The starting design was an antibody Fv against glucan 1,6-alpha-glucosidase from Lacticaseibacillus paracasei subsp. paracasei. Every structure and binding outcome below was predicted by computation, and none was measured in an assay.

Target sequence (possibly a single domain): MNVEAALAAPESVFYTYQQLIALRHEHDIVVHGAFTLLATVPGVMAYYRTLGTARWLVVANLTATIQPFHLPAPLKQVLITNLPGTPGETLAPYQTFAAVID

Starting design: VH: EVHLVESGGALVKPGGSLKLSCAASGFTSIILGMSWVRQTPDKRLEWVATILFDGRSTYYPDSVKGQFTISRDNAKNTLYLQMSSLKSEDTAMYYCSIDDLFSDDYWGQGTSVTVSS VL: DVLMTQTPLSLPVSLGDQASISCKSSQSLVFNNSVSLLEWYLQKPGQSPKLLVYKASNRYSGVPDRFSGSGSGTDFTLKISRVEAEDLGTYYCFQLNHLPFAFGGGTKLEIK

The predicted pose of the binder on its target:
Amino acid sequence: MNVEAALAAPESVFYTYQQLIALRHEHDIVVHGAFTLLATVPGVMAYYRTLGTARWLVVANLTATIQPFHLPAPLKQVLITNLPGTPGETLAPYQTFAAVID
Amino acid sequence: EVHLVESGGALVKPGGSLKLSCAASGFTSIILGMSWVRQTPDKRLEWVATILFDGRSTYYPDSVKGQFTISRDNAKNTLYLQMSSLKSEDTAMYYCSIDDLFSDDYWGQGTSVTVSS
Amino acid sequence: DVLMTQTPLSLPVSLGDQASISCKSSQSLVFNNSVSLLEWYLQKPGQSPKLLVYKASNRYSGVPDRFSGSGSGTDFTLKISRVEAEDLGTYYCFQLNHLPFAFGGGTKLEIK
Repeated sequence: MNVEAALAAPESVFYTYQQLIALRHEHDIVVHGAFTLLATVPGVMAYYRTLGTARWLVVANLTATIQPFHLPAPLKQVLITNLPGTPGETLAPYQTFAAVID
Repeated sequence: EVHLVESGGALVKPGGSLKLSCAASGFTSIILGMSWVRQTPDKRLEWVATILFDGRSTYYPDSVKGQFTISRDNAKNTLYLQMSSLKSEDTAMYYCSIDDLFSDDYWGQGTSVTVSS
Repeated sequence: DVLMTQTPLSLPVSLGDQASISCKSSQSLVFNNSVSLLEWYLQKPGQSPKLLVYKASNRYSGVPDRFSGSGSGTDFTLKISRVEAEDLGTYYCFQLNHLPFAFGGGTKLEIK
């Protein structure tokens, strides 16, 4: 099974779900931070959460296909990810991450 | 605020079919998964179906696999449970629940299904 | 399948007592070497279940601080430091780390 086929597998969707559920671990900013939804292509979810000066970016490609996504600012620290590395100009199928962002 | 309302519960005969609905309102656009959970008369809670955010990844325990089908209509923001070949052990209060990213607890009030001759 | 074993099945208490409820899973609930995907619910008579604790130890919004969840892996505990009348009902643990998802059998907290 190649990498693209593995990423499209039902395990990848369920794993993405678990990653997003695990994001509830960061109580202070996730629960009380300001929420700002970003404009994206259909099937891509992206938003900021902010608390004071701390800002998180959460991104998920909710589709089985590669989707365009441009980072709005450099990432400071990846907190949660379901795939290795940081995104470039695209998101792999079901790619999901949360990161501290400028 | 978020509100879940189940409907479609009824008294049915063994072997019958029933379709439950769960209407969701007040949600933002970030729903990770939607589930049906049943509570049998002995008060045990049993997870019976989940559909994930892609609207296609569905999961069931063996006890209902091939018997129940979960689906959702994103345009109506509604979750469904199609039940067929109903048995007495399917008698329960059926709840819908929704997982979102913001750690909120969403459960409906339940709809009652009784399978009896 | 993951077996979820709750003890005790019934827990009679006097108001003001400390209560402790155990939940054990047959497989580790640790996700990604990080958190345990284990939740605690309270169902009061005539109501739907309400979330108390998620990821084993995180209190849900609005849950009083007398509730505390602890444990990791396979052994989990919910403690109530001073039971109040509003705490009576049935407590369930729930695992969402492995398919199929599973509840514990329940612990009924009731007055002696």

Numbering is sequential along each chain. Binder residues carry VH or VL, and unprefixed residues belong to the target.

The Fv sat along the target helix spanning V13 to L23. VH L52 and VH F53 covered V13 and Y17, VL L99 and VL F101 met F14, and VL F31 lay further along, reaching A22. Just past the helix, R24 formed salt bridges with VH D99 and VL E39. VH I30 and VH F102 reached the strand carrying Y47. This design was the first reference.

## Step 1: VL F31→E

Modelled the VL F31→E variant; predicted verdict, inconsequential. In CDR-L1, the phenylalanine had rested against Y15, Q18, Q19 and A22, whereas glutamate found no lasting partner. VL N32 lost its hydrogen bond to Y15, and VH L101 left L20. New contacts may have compensated: VL L37 met I21, and VL L96 made a backbone hydrogen bond to Q18. The edit was not kept.

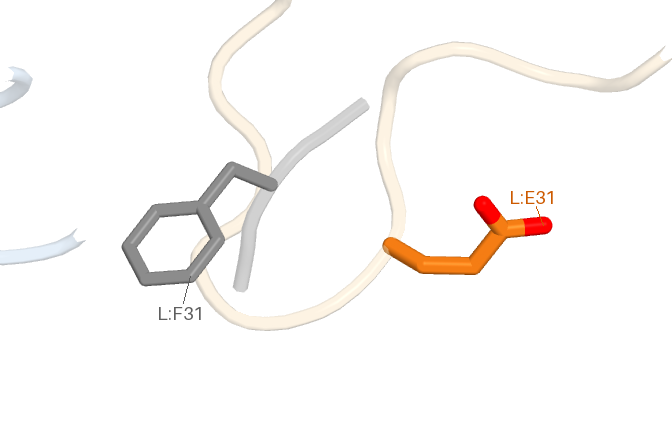
VL F31→E, with the old binder laid onto the new pose, the old side chain gray and the new one orange; target residues, blue in other close-ups, are too distant to be drawn. These views use one predicted model apiece and draw its polar contacts as dashes; the text follows the consensus of the predictions, so the two can differ.

## Step 2: VH L52→Y

After VH L52→Y, the binder was predicted to hold the target more loosely than the reference did. This CDR-H2 leucine had fitted against V13, F14 and Y17. The variant could not be placed reliably, so crowding of that hydrophobic patch by the larger ring was only an inference. Leucine stayed.

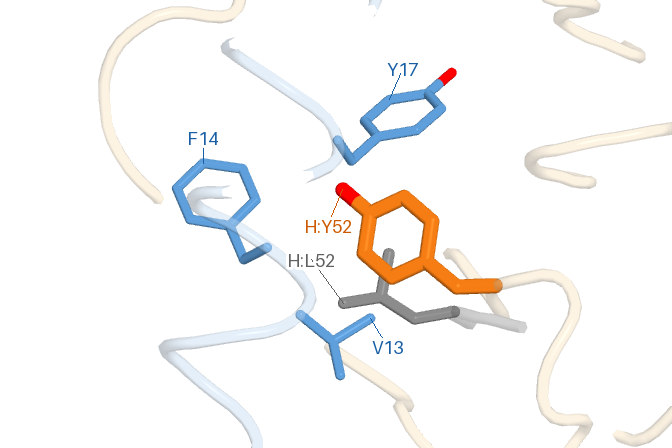
VH L52→Y, with target V13, F14 and Y17.

## Step 3: VH D99→L

Note: VH D99→L was expected to weaken the complex. The CDR-H3 aspartate had hydrogen-bonded to Y17, touched I21 and paired with the charge of R24. Leucine is similar in shape but can make neither polar interaction, a plausible cause, although the variant had no dependable pose to check. The reference stood.

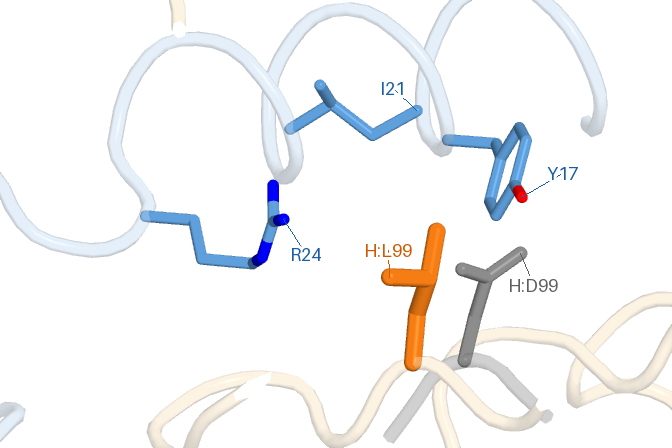
VH D99→L, with target Y17, I21 and R24.

## Step 4: VL F31→D

When it came to VL F31→D, predicted binding got worse. The ring that had covered Y15, Q18, Q19 and A22 was gone, and the new placement was uncertain. Since glutamate had been tolerated, neither losing the ring nor adding a negative charge explained this alone. Perhaps the shorter aspartate suited the loop less well. The edit was dropped.

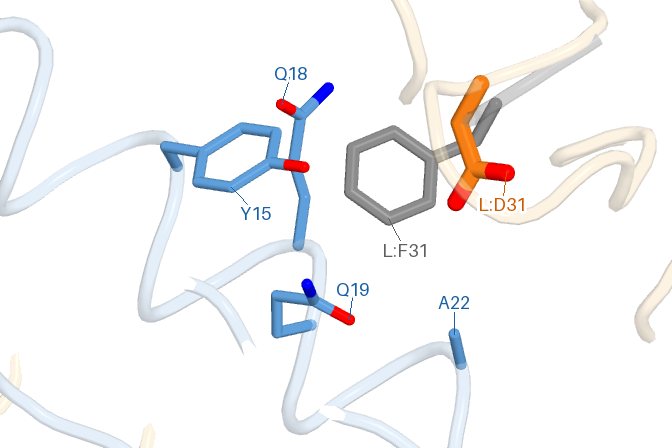
VL F31→D, laid onto the earlier design's pose, with target Y15, Q18, Q19 and A22.

## Step 5: VH S57→F

Here is what VH S57→F did: it lowered predicted affinity. The small CDR-H2 serine had sat against V13. A phenyl ring may have been too bulky there despite the hydrophobic neighbour, but no trustworthy pose emerged to show it. Serine was retained.

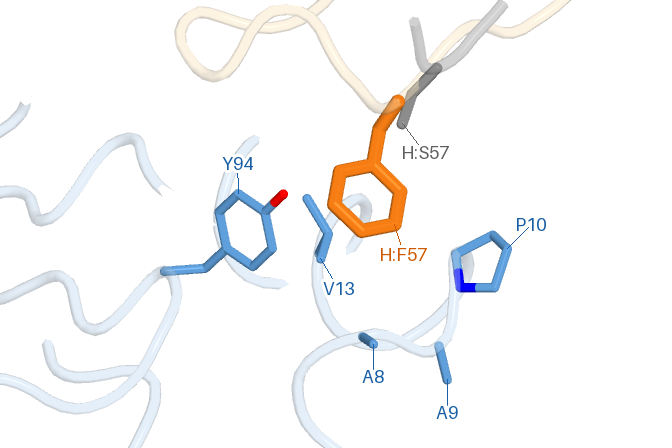
VH S57→F, with target A8, A9, P10, V13 and Y94.

## Step 6: VH S29→G

VH S29→G yielded a binder predicted to grip the target more firmly than the reference. The CDR-H1 serine had made no consistent contact, while glycine just brushed the strand residues F35, M45, Y47 and R49. Lacking a side chain, it may have let the loop bend or approach more easily.

Elsewhere, VL Y54 gained a hydrogen bond to the E26 backbone and VL L96 met I21. VH Y59 lost its bond to the P10 backbone, and VH D99 its salt bridge with R24. The variant became the reference.

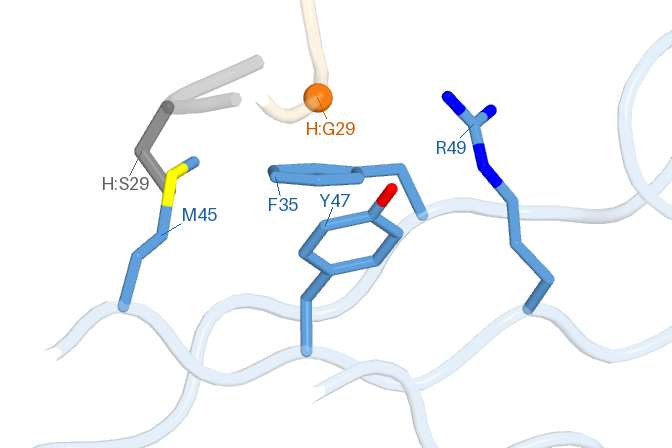
VH S29→G, the old binder laid onto the new pose, with target F35, M45, Y47 and R49.

## Step 7: VH D105→I

Modelled the VH D105→I variant; predicted verdict, beneficial. The CDR-H3 aspartate had had no stable partner. Isoleucine settled against R24, probably using the nonpolar stretch of the arginine side chain. The VH D99 salt bridge with R24 and the VH Y59 bond to P10 both returned, though VH L32 left I21 and VH S103 lost a hydrogen bond to R24. The edit joined VH S29→G in the reference.

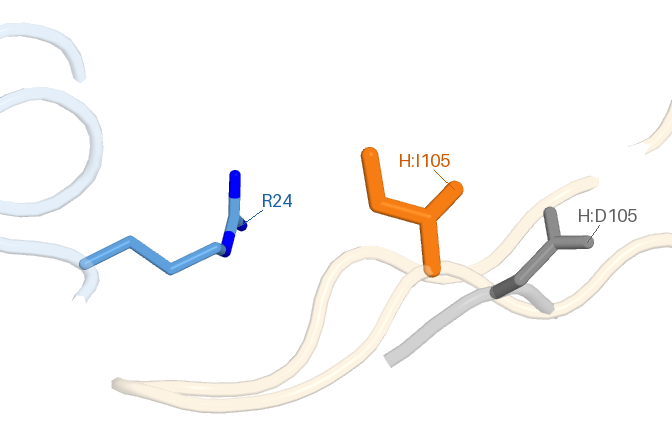
VH D105→I, with target R24.

## Step 8: VH G29→F

After VH G29→F, the modelled hold on the target was far looser than the reference's. The ring only grazed F35, and neighbouring VH T28 lost both its packing against F35 and its hydrogen bonds to R49. Added bulk seemed to unseat CDR-H1 from the strands. Glycine stayed.

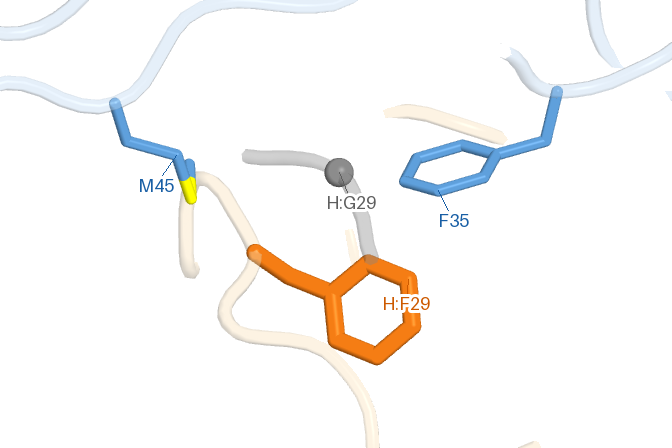
VH G29→F, the old binder laid onto the new pose, with target F35 and M45.

## Step 9: VL L37→D

Note: VL L37→D was expected to weaken the complex greatly. This CDR-L1 leucine had nestled against Q18, I21 and A22, while aspartate scarcely reached Q18. A short, charged side chain was probably a poor match for that largely nonpolar patch. VH T28 also lost its bonds to R49 and VH L101 left T96, although VH F102 met Y47 and VL Y54 met H25. The edit was discarded.

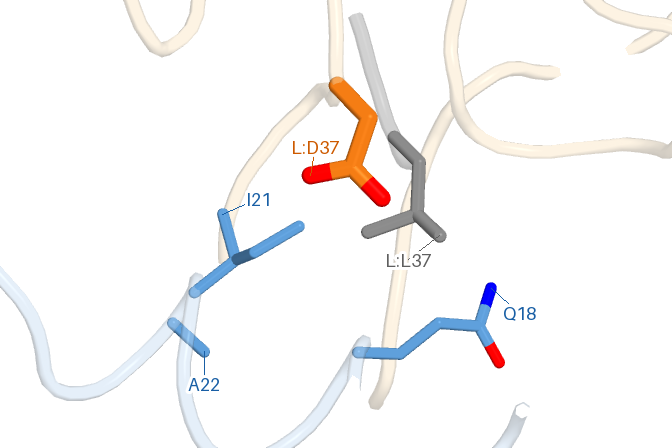
VL L37→D, with target Q18, I21 and A22.

## Step 10: VH G29→V

As for VH G29→V, computed binding got much worse. Valine kept none of glycine's light contacts with the strands, and VH T28 again let go of F35 and R49, while VL Y54 picked up H25. Even a modest branched side chain appeared to disturb the loop. The reference was unchanged.

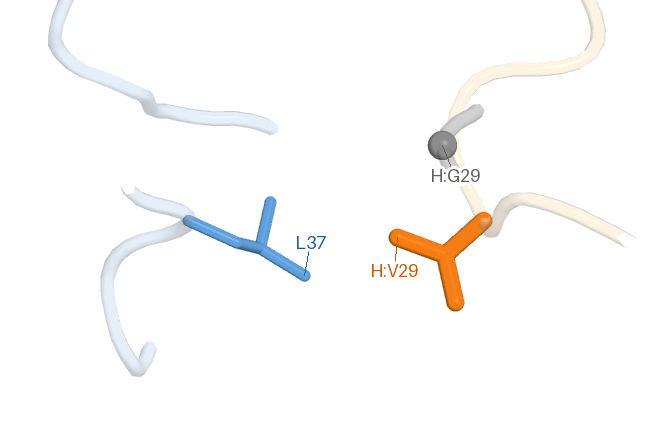
VH G29→V, the old binder laid onto the new pose, with the target's L37.

## Step 11: VH G29→M

The effect of VH G29→M was to lower predicted affinity sharply. Methionine merely skimmed M45 and Y47, and VH F53 lost contact with L62. This time the VH T28 contacts survived, so their loss could not explain every result here. A need for glycine's small size or backbone freedom fitted the whole series better. Glycine was kept.

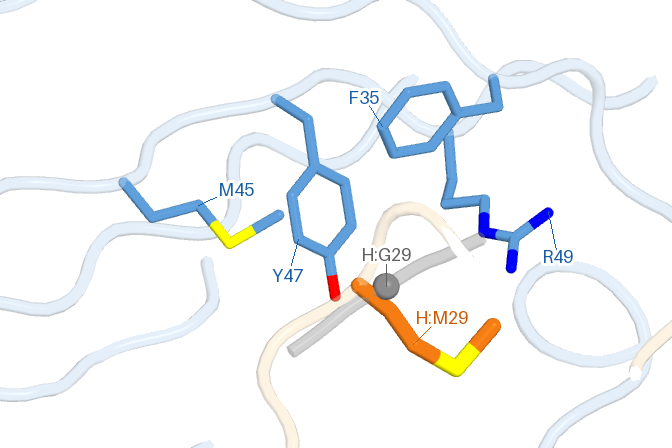
VH G29→M, with target F35, M45, Y47 and R49.

## Step 12: VL F101→L

VL F101→L gave a binder predicted to grip far less firmly than the reference. Both side chains at this CDR-L3 position touched F14, suggesting that the ring's size or aromatic character mattered beyond simple contact. VH T28 lost its bonds to R49, and VH D54 left V13. New packing by VH Y59 on P10, VH D99 on Y17 and VH F102 on F35 apparently did not compensate. Phenylalanine stayed.

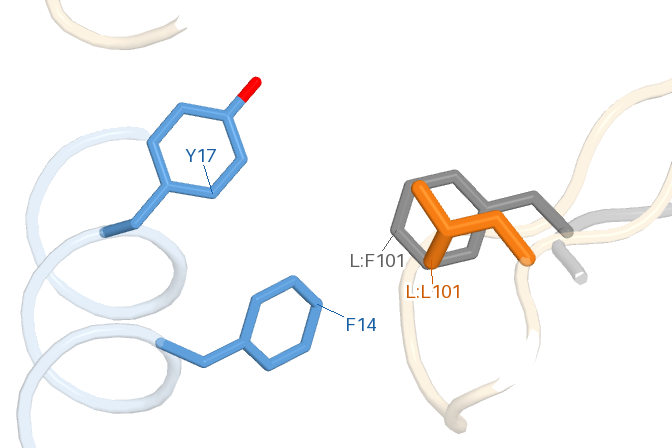
VL F101→L, with target F14 and Y17.

## Step 13: VH F53→Y

Modelled the VH F53→Y variant; predicted verdict, strongly detrimental. The CDR-H2 phenylalanine had lodged among V13, T16, Y17, L62 and Y94. Tyrosine kept the helix contacts but exchanged L62 and Y94 for N82 and T96, as though the hydroxyl had forced the ring to shift. VL Y54 and VL Y60 lost their contacts with E26, while VH I30 gained a backbone hydrogen bond to Y47. The edit was set aside.

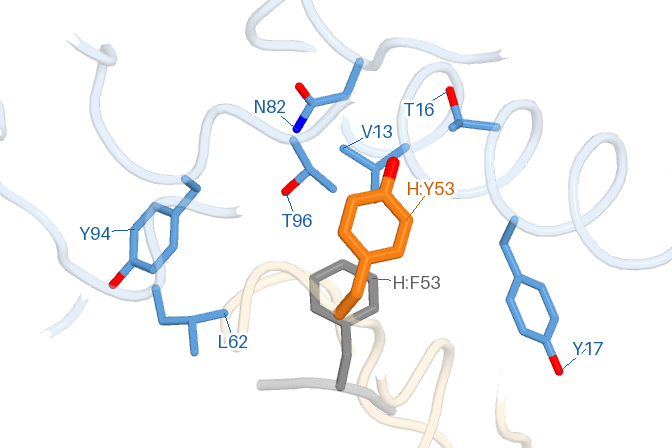
VH F53→Y, with target V13, T16, Y17, L62, N82, Y94 and T96.

## Step 14: VH F53→Q

After VH F53→Q, the binder was expected to hold on far more loosely than the reference. Glutamine made only glancing contact with T16, L62, Y94 and T96. VH D54 came off V13, and VH T28 lost its bonds to R49. Together with the tyrosine result, this suggested a pocket suited to a wholly nonpolar ring. The reference stood.

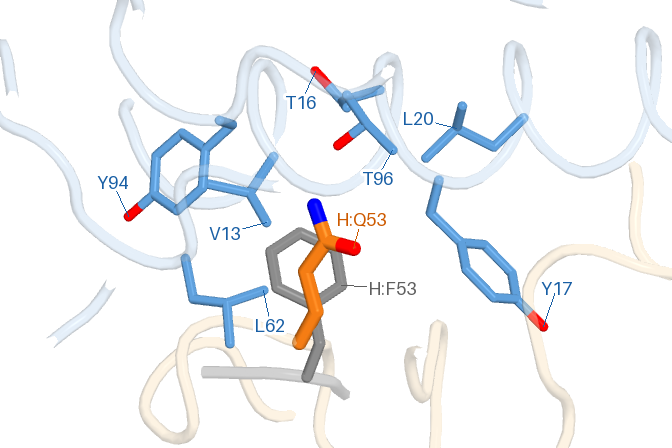
VH F53→Q, with target V13, T16, Y17, L20, L62, Y94 and T96.

## Step 15: VH S57→N

Note: VH S57→N was predicted to weaken the complex severely. Asparagine touched V13 as serine had, so the local contacts did not explain the loss. Further off, VH T28 separated from F35 and R49, and VL Y54 engaged H25. With phenylalanine also unfavorable, the position seemed to need a small residue. Serine stayed.

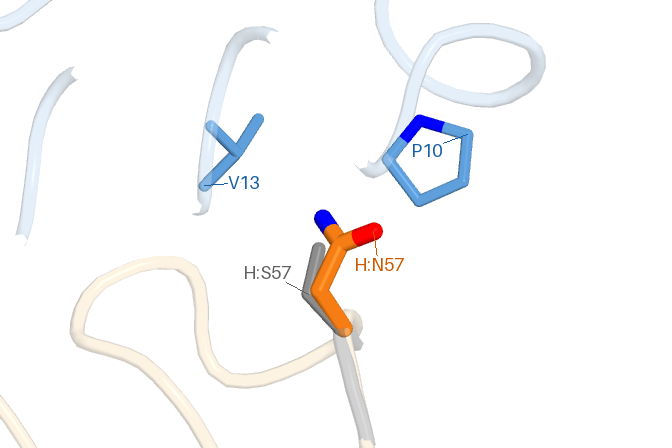
VH S57→N, the old binder laid onto the new pose, with target P10 and V13.

## Step 16: VH D100→L

When it came to VH D100→L, predicted binding got better. Aspartate and leucine alike only brushed R24 from CDR-H3, and no contacts changed elsewhere, leaving the gain unexplained. Removing a charge from an acidic loop might have reduced the cost of shedding water on binding. The edit was carried forward.

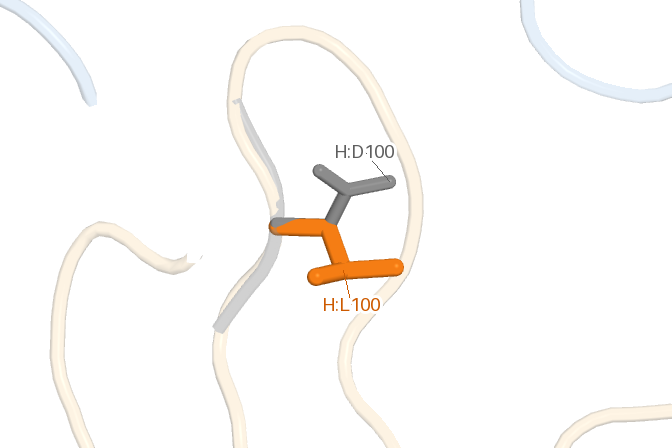
VH D100→L, with no target residue near enough to be drawn.

## The final design

The best design combined VH S29→G + VH D100→L + VH D105→I. It was predicted to bind far better than the start, and its interface was modelled with confidence.

Final design: VH: EVHLVESGGALVKPGGSLKLSCAASGFTGIILGMSWVRQTPDKRLEWVATILFDGRSTYYPDSVKGQFTISRDNAKNTLYLQMSSLKSEDTAMYYCSIDLLFSDIYWGQGTSVTVSS VL: DVLMTQTPLSLPVSLGDQASISCKSSQSLVFNNSVSLLEWYLQKPGQSPKLLVYKASNRYSGVPDRFSGSGSGTDFTLKISRVEAEDLGTYYCFQLNHLPFAFGGGTKLEIK

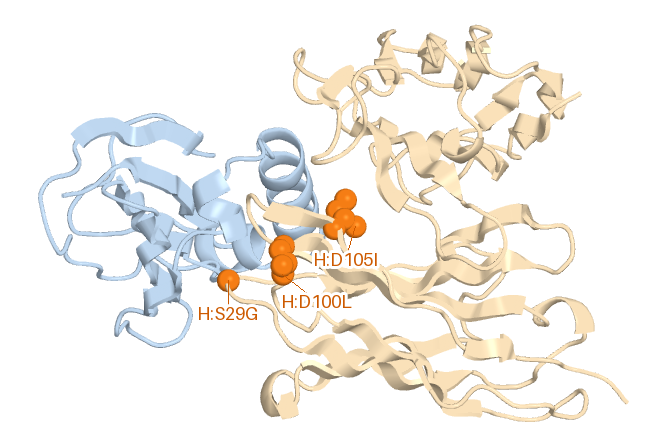
The final complex, with the target pale blue, the binder pale orange and the side chains that differ from the start as orange spheres.

## What the target wanted

Along the helix, the predictions favored closely fitted nonpolar side chains: leucine at VH 52 and VL 37, phenylalanine at VL 101 against F14, and phenylalanine at VH 53 reaching L62 and Y94. Around R24, they favored aspartate at VH 99, where the charge had a partner, and aliphatic residues at VH 100 and VH 105, where the aspartates had made little or no contact. Beside the strands, they preferred glycine at VH 29, next to VH T28 and its hydrogen bonds to R49.

They disfavored any side chain tried at VH 29, extra bulk at VH 52 or VH 57, polar groups at VH 53, leucine at VH 99 or VL 101, and aspartate at VL 31 or VL 37.